# Mutating a nanobody against a cytosolic protein

The target is a cytosolic protein, or possibly one domain of it.

Target sequence: MSHHKHRRSIVNRLARIEGHVRSIKEMAQQDRDCGDLLIQIAAVRKALDNTGKLILRDHLEGCVVEAIRSGNQEKVLGDLKDALDKFIR

Starting nanobody, numbered sequentially along the chain: DVQLVESGGGLVQAGGSLGLSCAASGTIADFNEMGWYRQAPGKQREMVATSYSAGGTNYADSAKGRFTISRDNAKNTVYLQMNSLKPEDTAVYYCNYYQLKPRFDDYDYWGQGTQVTVSS

A model of the two together, with the target as the first chain:
């Protein structure tokens, strides 16, 4: 995860998500309607999921480059499967 | 594409008030964030206030209690009411529109910026 554009994008996405969660906490403290809270939580879940997919995509791209350089495709693919399993659970 | 039209700003005495507005047009996503960032000379751009299209707001600590962001979703427009202005609020204020796109790219759109100057 060392691509400059993608790393800055990931940090920015997480910063925005952090702010959004803070807003949800404040809404909950103010006894806002449950429907409103759930809509906000769904938006945060989608943003987090998209951020995780970006991280995984960046990792995959790195794995392809490493497999080409090392010639050890089985090891690199194994490492990728492990990362995917951890993300999906 | 999204286009942003900012208005407001200017010169005001400390303790005074200013209003900013920013209207977004173009291809507007159902889930977006709009708000303001500011940048003083020699400093990094920082978030001031954010409004989420699904509802809710977030403020920088320096803005809480003095600034209020509001949104008109029908017009895709956000407003920043700035009260009790201080000289340290002097900066260029940028409207920001943020959304996720298909293919997991993020899109930040920024206004041209408007100068806010608070004299002592």

Every structure and outcome here is a model's prediction, and none has been measured.

## CDR2 and CDR3 side chains

Binder G55 in CDR2 hydrogen-bonds through its backbone to target Q40, while D105 in CDR3 only grazes target R13 and R57. With G55N and D105Q, is the nanobody predicted to bind more tightly than the starting design?

Yes, more tightly. N55 makes a backbone hydrogen bond to target R32, and Q105 brushes target R13 and N50. Binder S53 gains a backbone bond to target Q40, and binder A54 settles against target I39. Neither mutation can take the credit alone. This variant becomes the reference, the best design so far, on which the next step builds.

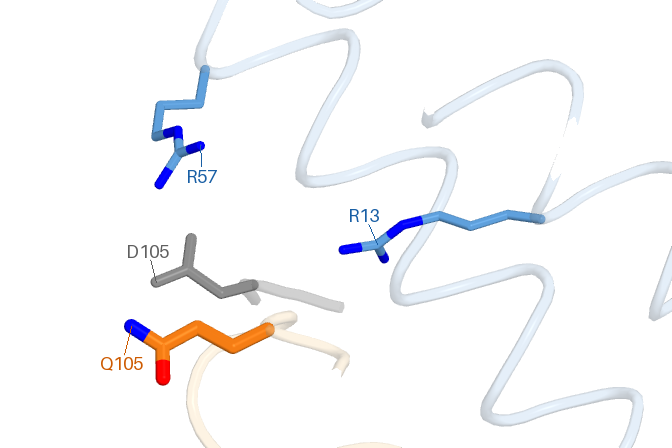
D105Q beside target R13 and R57, with the old side chain in gray, the new one in orange and target residues in blue. These views use one predicted model apiece and draw its polar contacts as dashes; the discussion ignores those that don't recur across predictions.

Binder A54 rests against target D36 and I39. Does A54D bring about stronger predicted binding than the reference has?

No, it weakens greatly, and the model finds no convincing pose. The new carboxylate probably repels target D36 and suits the hydrophobic I39 poorly. The reference keeps A54.

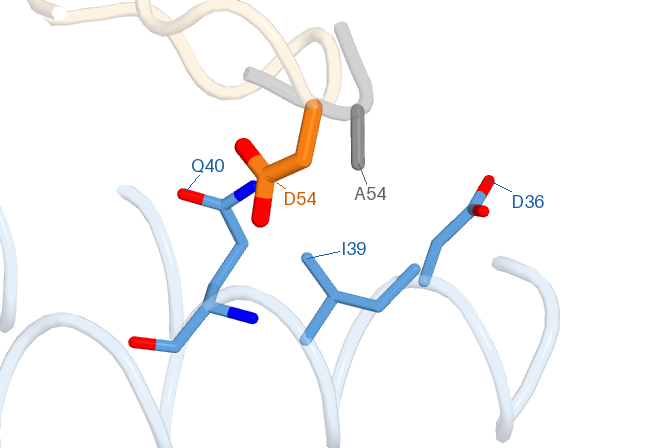
A54D laid onto the earlier design's pose, near target D36, I39 and Q40.

Binder R103 in CDR3 has no lasting contact with the target. Does R103E make the modelled association less stable?

No, stability is about the same. E103 also finds no regular partner, which may explain why reversing the charge matters so little, although binder A54 loses its packing on target I39. The mutation is not kept.

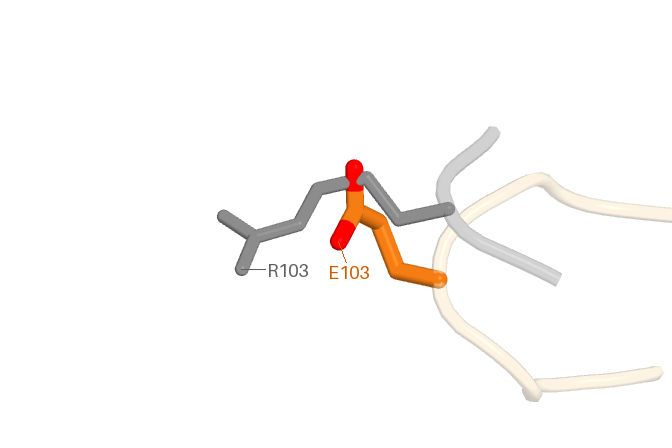
R103E, with no target residue close enough to be drawn.

What binding outcome is expected when A54K replaces the binder alanine lying against target D36 and I39?

Binding is likely improved. K54 packs on target I39 and makes a backbone hydrogen bond to target Q40, while binder F31 gains packing on target H20, Q40 and A43. Lysine's hydrocarbon stem can cover isoleucine, and its charge may suit the nearby D36, though no salt bridge appears. A54K joins the reference.

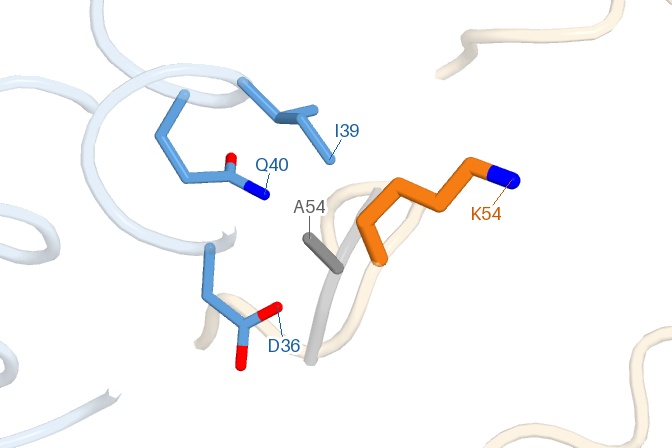
A54K with target D36, I39 and Q40.

## CDR2 along the target helix from G19 to S23

Binder N58 lies against target G19 and hydrogen-bonds to target R22. Does N58D give better predicted affinity than the reference has?

No, far poorer affinity, with no reliable pose. An aspartate might seem a good partner for arginine, but it lacks asparagine's hydrogen-bond donor and is costlier to bury against a helix. Either could matter. N58 stays.

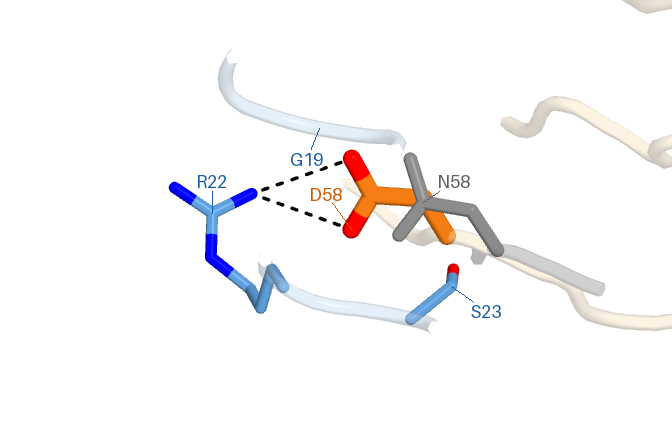
N58D with target G19, R22 and S23.

Binder Y52 packs on target H20 and S23 and hydrogen-bonds to the H20 backbone; binder S53 makes a backbone bond to target Q40. Is the Y52R and S53T variant predicted to bind more tightly?

No, much less tightly, and it cannot be placed with confidence. Arginine removes an aromatic ring and brings positive charge toward an arginine-rich helix, while threonine adds a branch that could crowd the loop. The step cannot separate these effects, and both mutations are dropped.

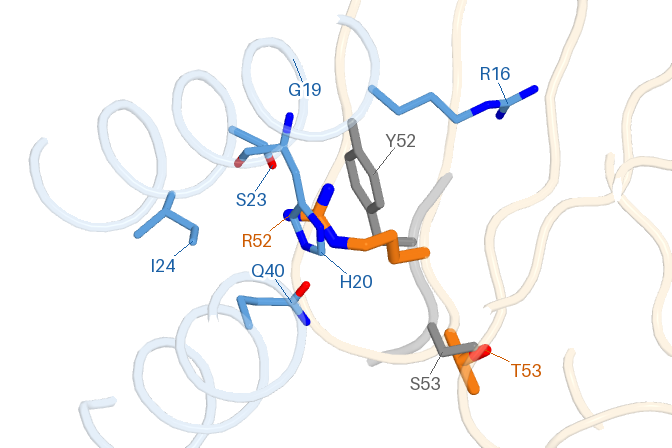
Y52R and S53T laid onto the earlier design's pose, among target R16, G19, H20, S23, I24 and Q40.

## CDR3 near target A47 and R16

Binder L100 packs against target K46 and A47. Does L100K strengthen the computed binding?

No, binding weakens. K100 still touches target A47 and gains a hydrogen bond to target H20, but no longer packs on K46. The new bond may not repay the cost of confining a charge where a leucine sat. L100 is retained.

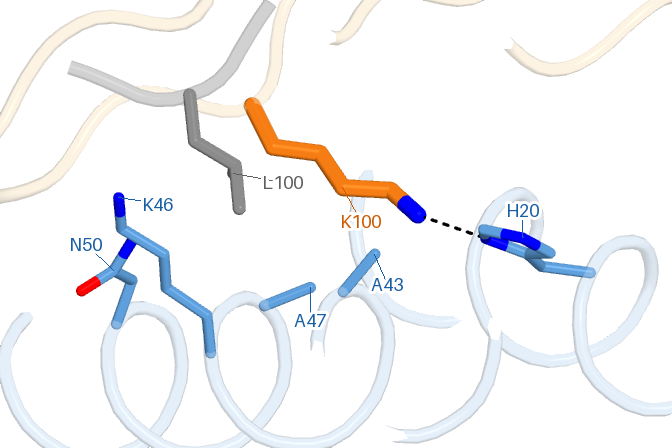
L100K with target H20, A43, K46, A47 and N50.

The ring of binder Y98 lies against target R16. Does Y98D destabilize the predicted association?

Yes, it becomes far less stable, and no trustworthy pose emerges. Although aspartate complements arginine's charge, it is short and offers no broad face for the guanidinium group to rest on, which probably matters more here. The reference is unchanged.

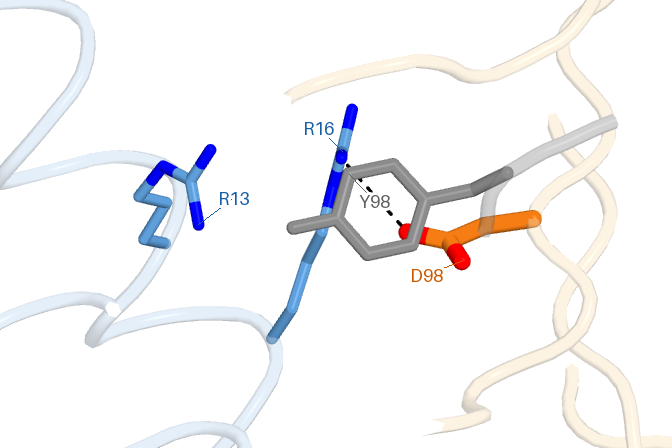
Y98D with target R13 and R16.

What is the expected outcome of Y98V, which puts a small hydrophobic side chain in place of that ring on target R16?

Binding is likely to be severely impaired, again without a dependable pose. Since both an acidic and a nonpolar replacement fail, the position seems to need tyrosine's size or aromatic face. Y98 remains.

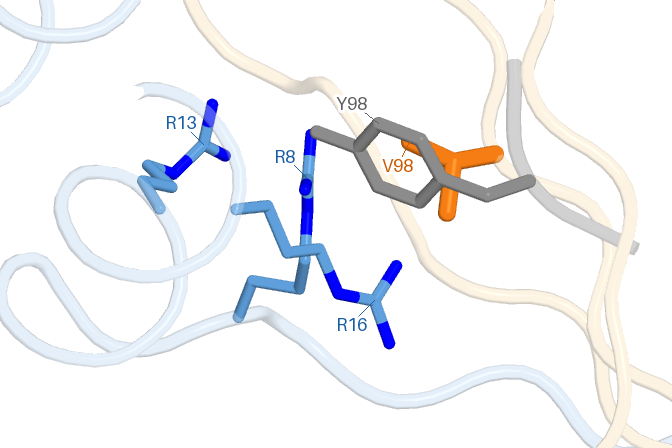
Y98V with target R8, R13 and R16.

## The loops facing target H20, Q40 and N50

Binder Y52 covers target H20 and S23 and bonds to the H20 backbone. Does Y52F improve the predicted affinity?

No, affinity is much poorer, and the model cannot settle on a pose. Phenylalanine lacks only the hydroxyl, so that group's hydrogen bond appears crucial. Its loss could also explain the result for the pair containing Y52R. Tyrosine is kept.

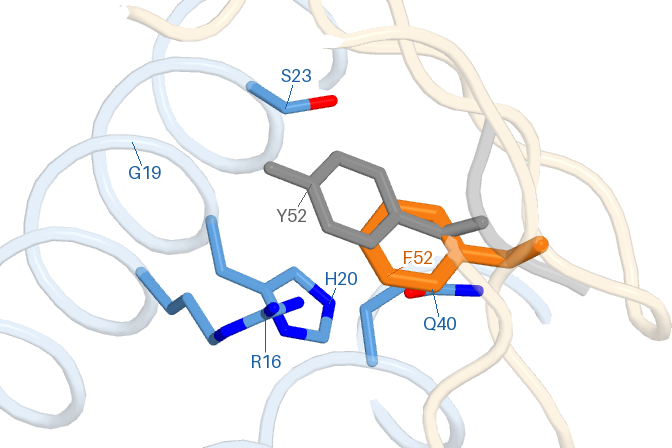
Y52F with target R16, G19, H20, S23 and Q40.

Binder K54 contacts target I39 and Q40. Binder F104 packs on target K53 and R57 and makes a backbone bond to target R13. Do K54W and F104K together give tighter modelled binding?

No, it is looser, and the pose shifts. W54 spreads over target H20, S23, M27 and Q40 and hydrogen-bonds to S23, while K104 moves to target K46 and N50. Binder F31 leaves target H20 and A43 for D36. Tryptophan's bulk may displace the nanobody, or the new lysine may be repelled by target K53 and R57. Neither mutation carries forward.

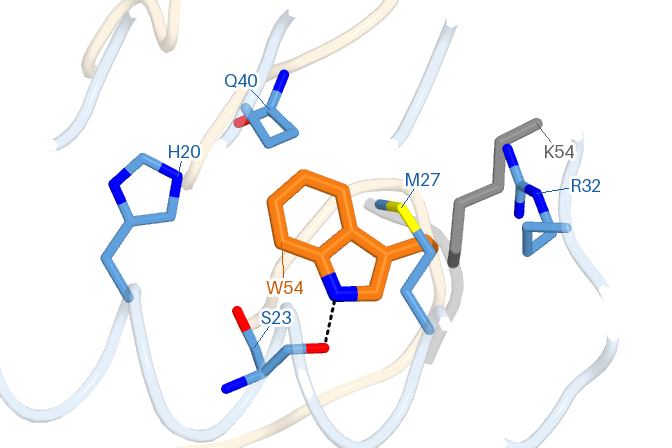
K54W with target H20, S23, M27, R32 and Q40, the old binder laid onto the new pose.

Binder K101 engages the target only through a backbone hydrogen bond to N50. Does K101V bring about stronger predicted binding?

Yes, stronger binding results. V101 keeps that bond and packs on target A43, K46 and A47. A compact nonpolar side chain plausibly suits the two alanines and removes a positive charge near K46. Binder Y37, N55 and N58 gain hydrogen bonds to target R16, Q40 and the G19 backbone, respectively, while binder F31 and S53 give up some contacts. K101V enters the reference.

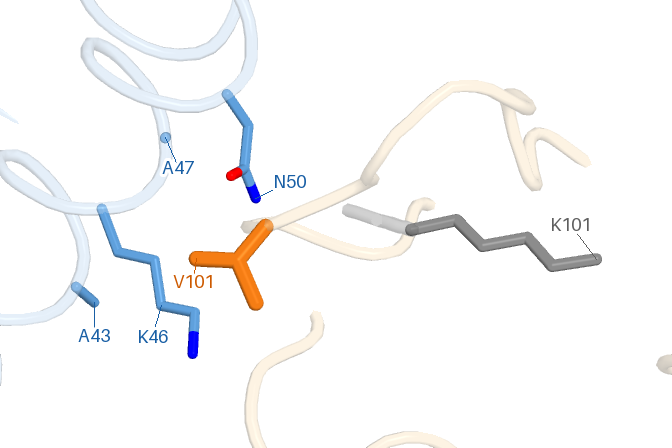
K101V with target A43, K46, A47 and N50, the old binder laid onto the new pose.

## CDR1 and the neighboring loops

Binder E33 in CDR1 forms a salt bridge with target R16. Does E33W make the computed association less stable?

Yes, far less stable, leaving no credible pose. Tryptophan removes the charge pairing and may be too large for the space beside R16. The reference keeps E33.

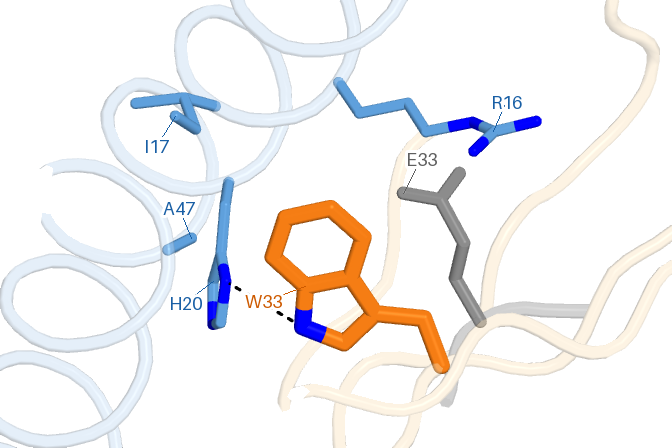
E33W with target R16, I17, H20 and A47.

Binder F31 packs on target I39 and A43, while binder K54 packs on I39 and makes a backbone bond to target Q40. What outcome is expected from F31W with K54R?

Binding is likely comparable to the reference. W31 adds packing on target Q40, R54 repeats the lysine's contacts, and a salt bridge between binder K64 and target E26 disappears. Both mutations preserve the side chain's character and may simply be tolerated, though opposing effects could cancel. They are not adopted.

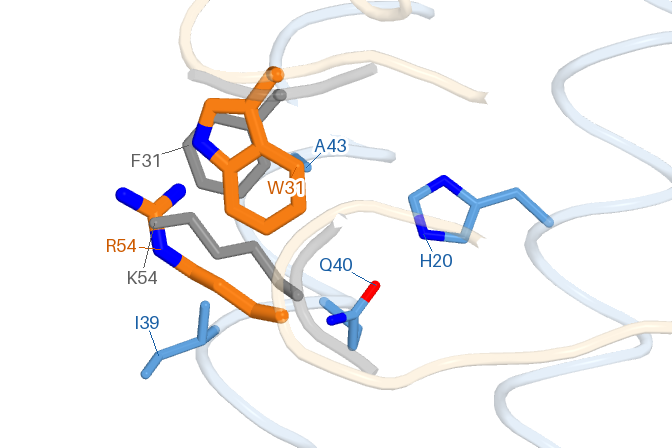
F31W and K54R with target H20, I39, Q40 and A43.

Binder N55 makes a backbone bond to target Q40, and binder F104 lies across target K53, L54 and R57. Do N55T and F104L give better predicted affinity?

No, far poorer affinity. T55 keeps its bond, packs on target M27, D36 and Q40, and hydrogen-bonds to target R32. L104 gains a backbone bond to target R13 but loses L54. Binder K54 also loses its bond to Q40, and binder V101 its packing on target A43. The contacts do not readily explain so large a drop, and the pair is discarded.

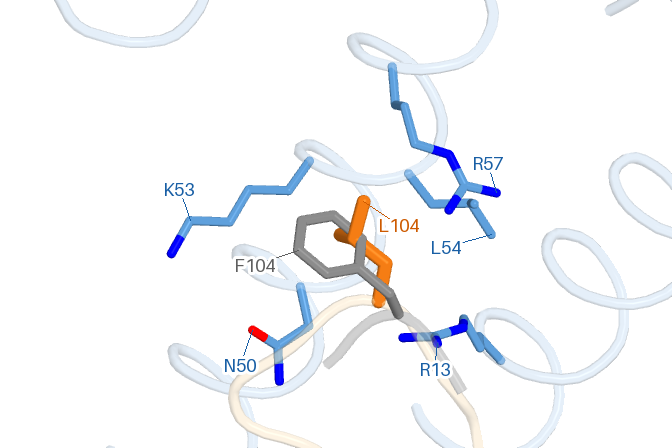
F104L with target R13, N50, K53, L54 and R57.

Binder N55 and R103 hydrogen-bond through their backbones to target Q40 and R13, respectively. With N55G, which restores the original glycine, and R103E, is the nanobody predicted to bind more tightly?

Yes, more tightly. Both bonds persist and binder V101 loses its packing on target A47, so the contacts do not explain the gain. Glycine may ease the CDR2 turn, and glutamate may suit the basic target surface. R103E alone was neutral, but in an earlier reference, so the credit stays unassigned. Both mutations are kept.

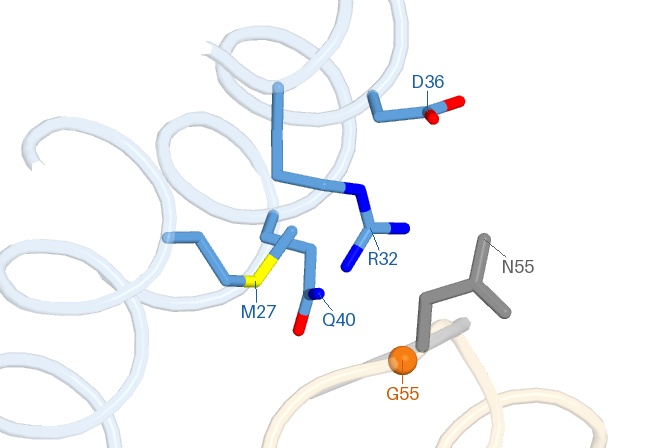
N55G with target M27, R32, D36 and Q40.

## The whole interface

That last variant is the best overall, carrying A54K, K101V, R103E and D105Q. It is predicted to bind far better than the starting nanobody, with moderate confidence in the modelled interface.

Final sequence: DVQLVESGGGLVQAGGSLGLSCAASGTIADFNEMGWYRQAPGKQREMVATSYSKGGTNYADSAKGRFTISRDNAKNTVYLQMNSLKPEDTAVYYCNYYQLVPEFQDYDYWGQGTQVTVSS

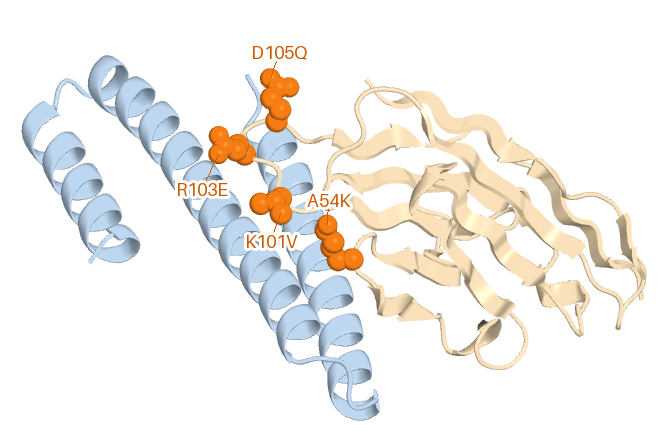
The final complex, with the target in pale blue, the binder in pale orange and side chains that differ from the start as orange spheres.

The predictions favor a binder that surrounds target R16, with acidic E33 and D108 forming salt bridges, aromatic Y98 packing against it, and Y37 and N96 adding hydrogen bonds. Binder D106 pairs with target R13. Along target G19 to S23, they favor tyrosine at binder position 52, hydroxyl included, and neutral asparagine at 58.

Near target I39 and Q40, a long basic side chain suits binder position 54, with glycine a workable neighbor at 55. Nonpolar binder residues carry the remaining packing: F31 on target I39 and A43, L100 on H20, V101 on A43 and K46, and F104 on K53, L54 and R57. Keeping F104 is prudent, though it was only replaced in paired mutations.

The predictions argue against aspartate at binder position 54 or 58, lysine at 100 or 101, small side chains at 98, and trading away the E33 salt bridge. Opposite charges or extra contacts alone do not ensure better predicted binding to this target.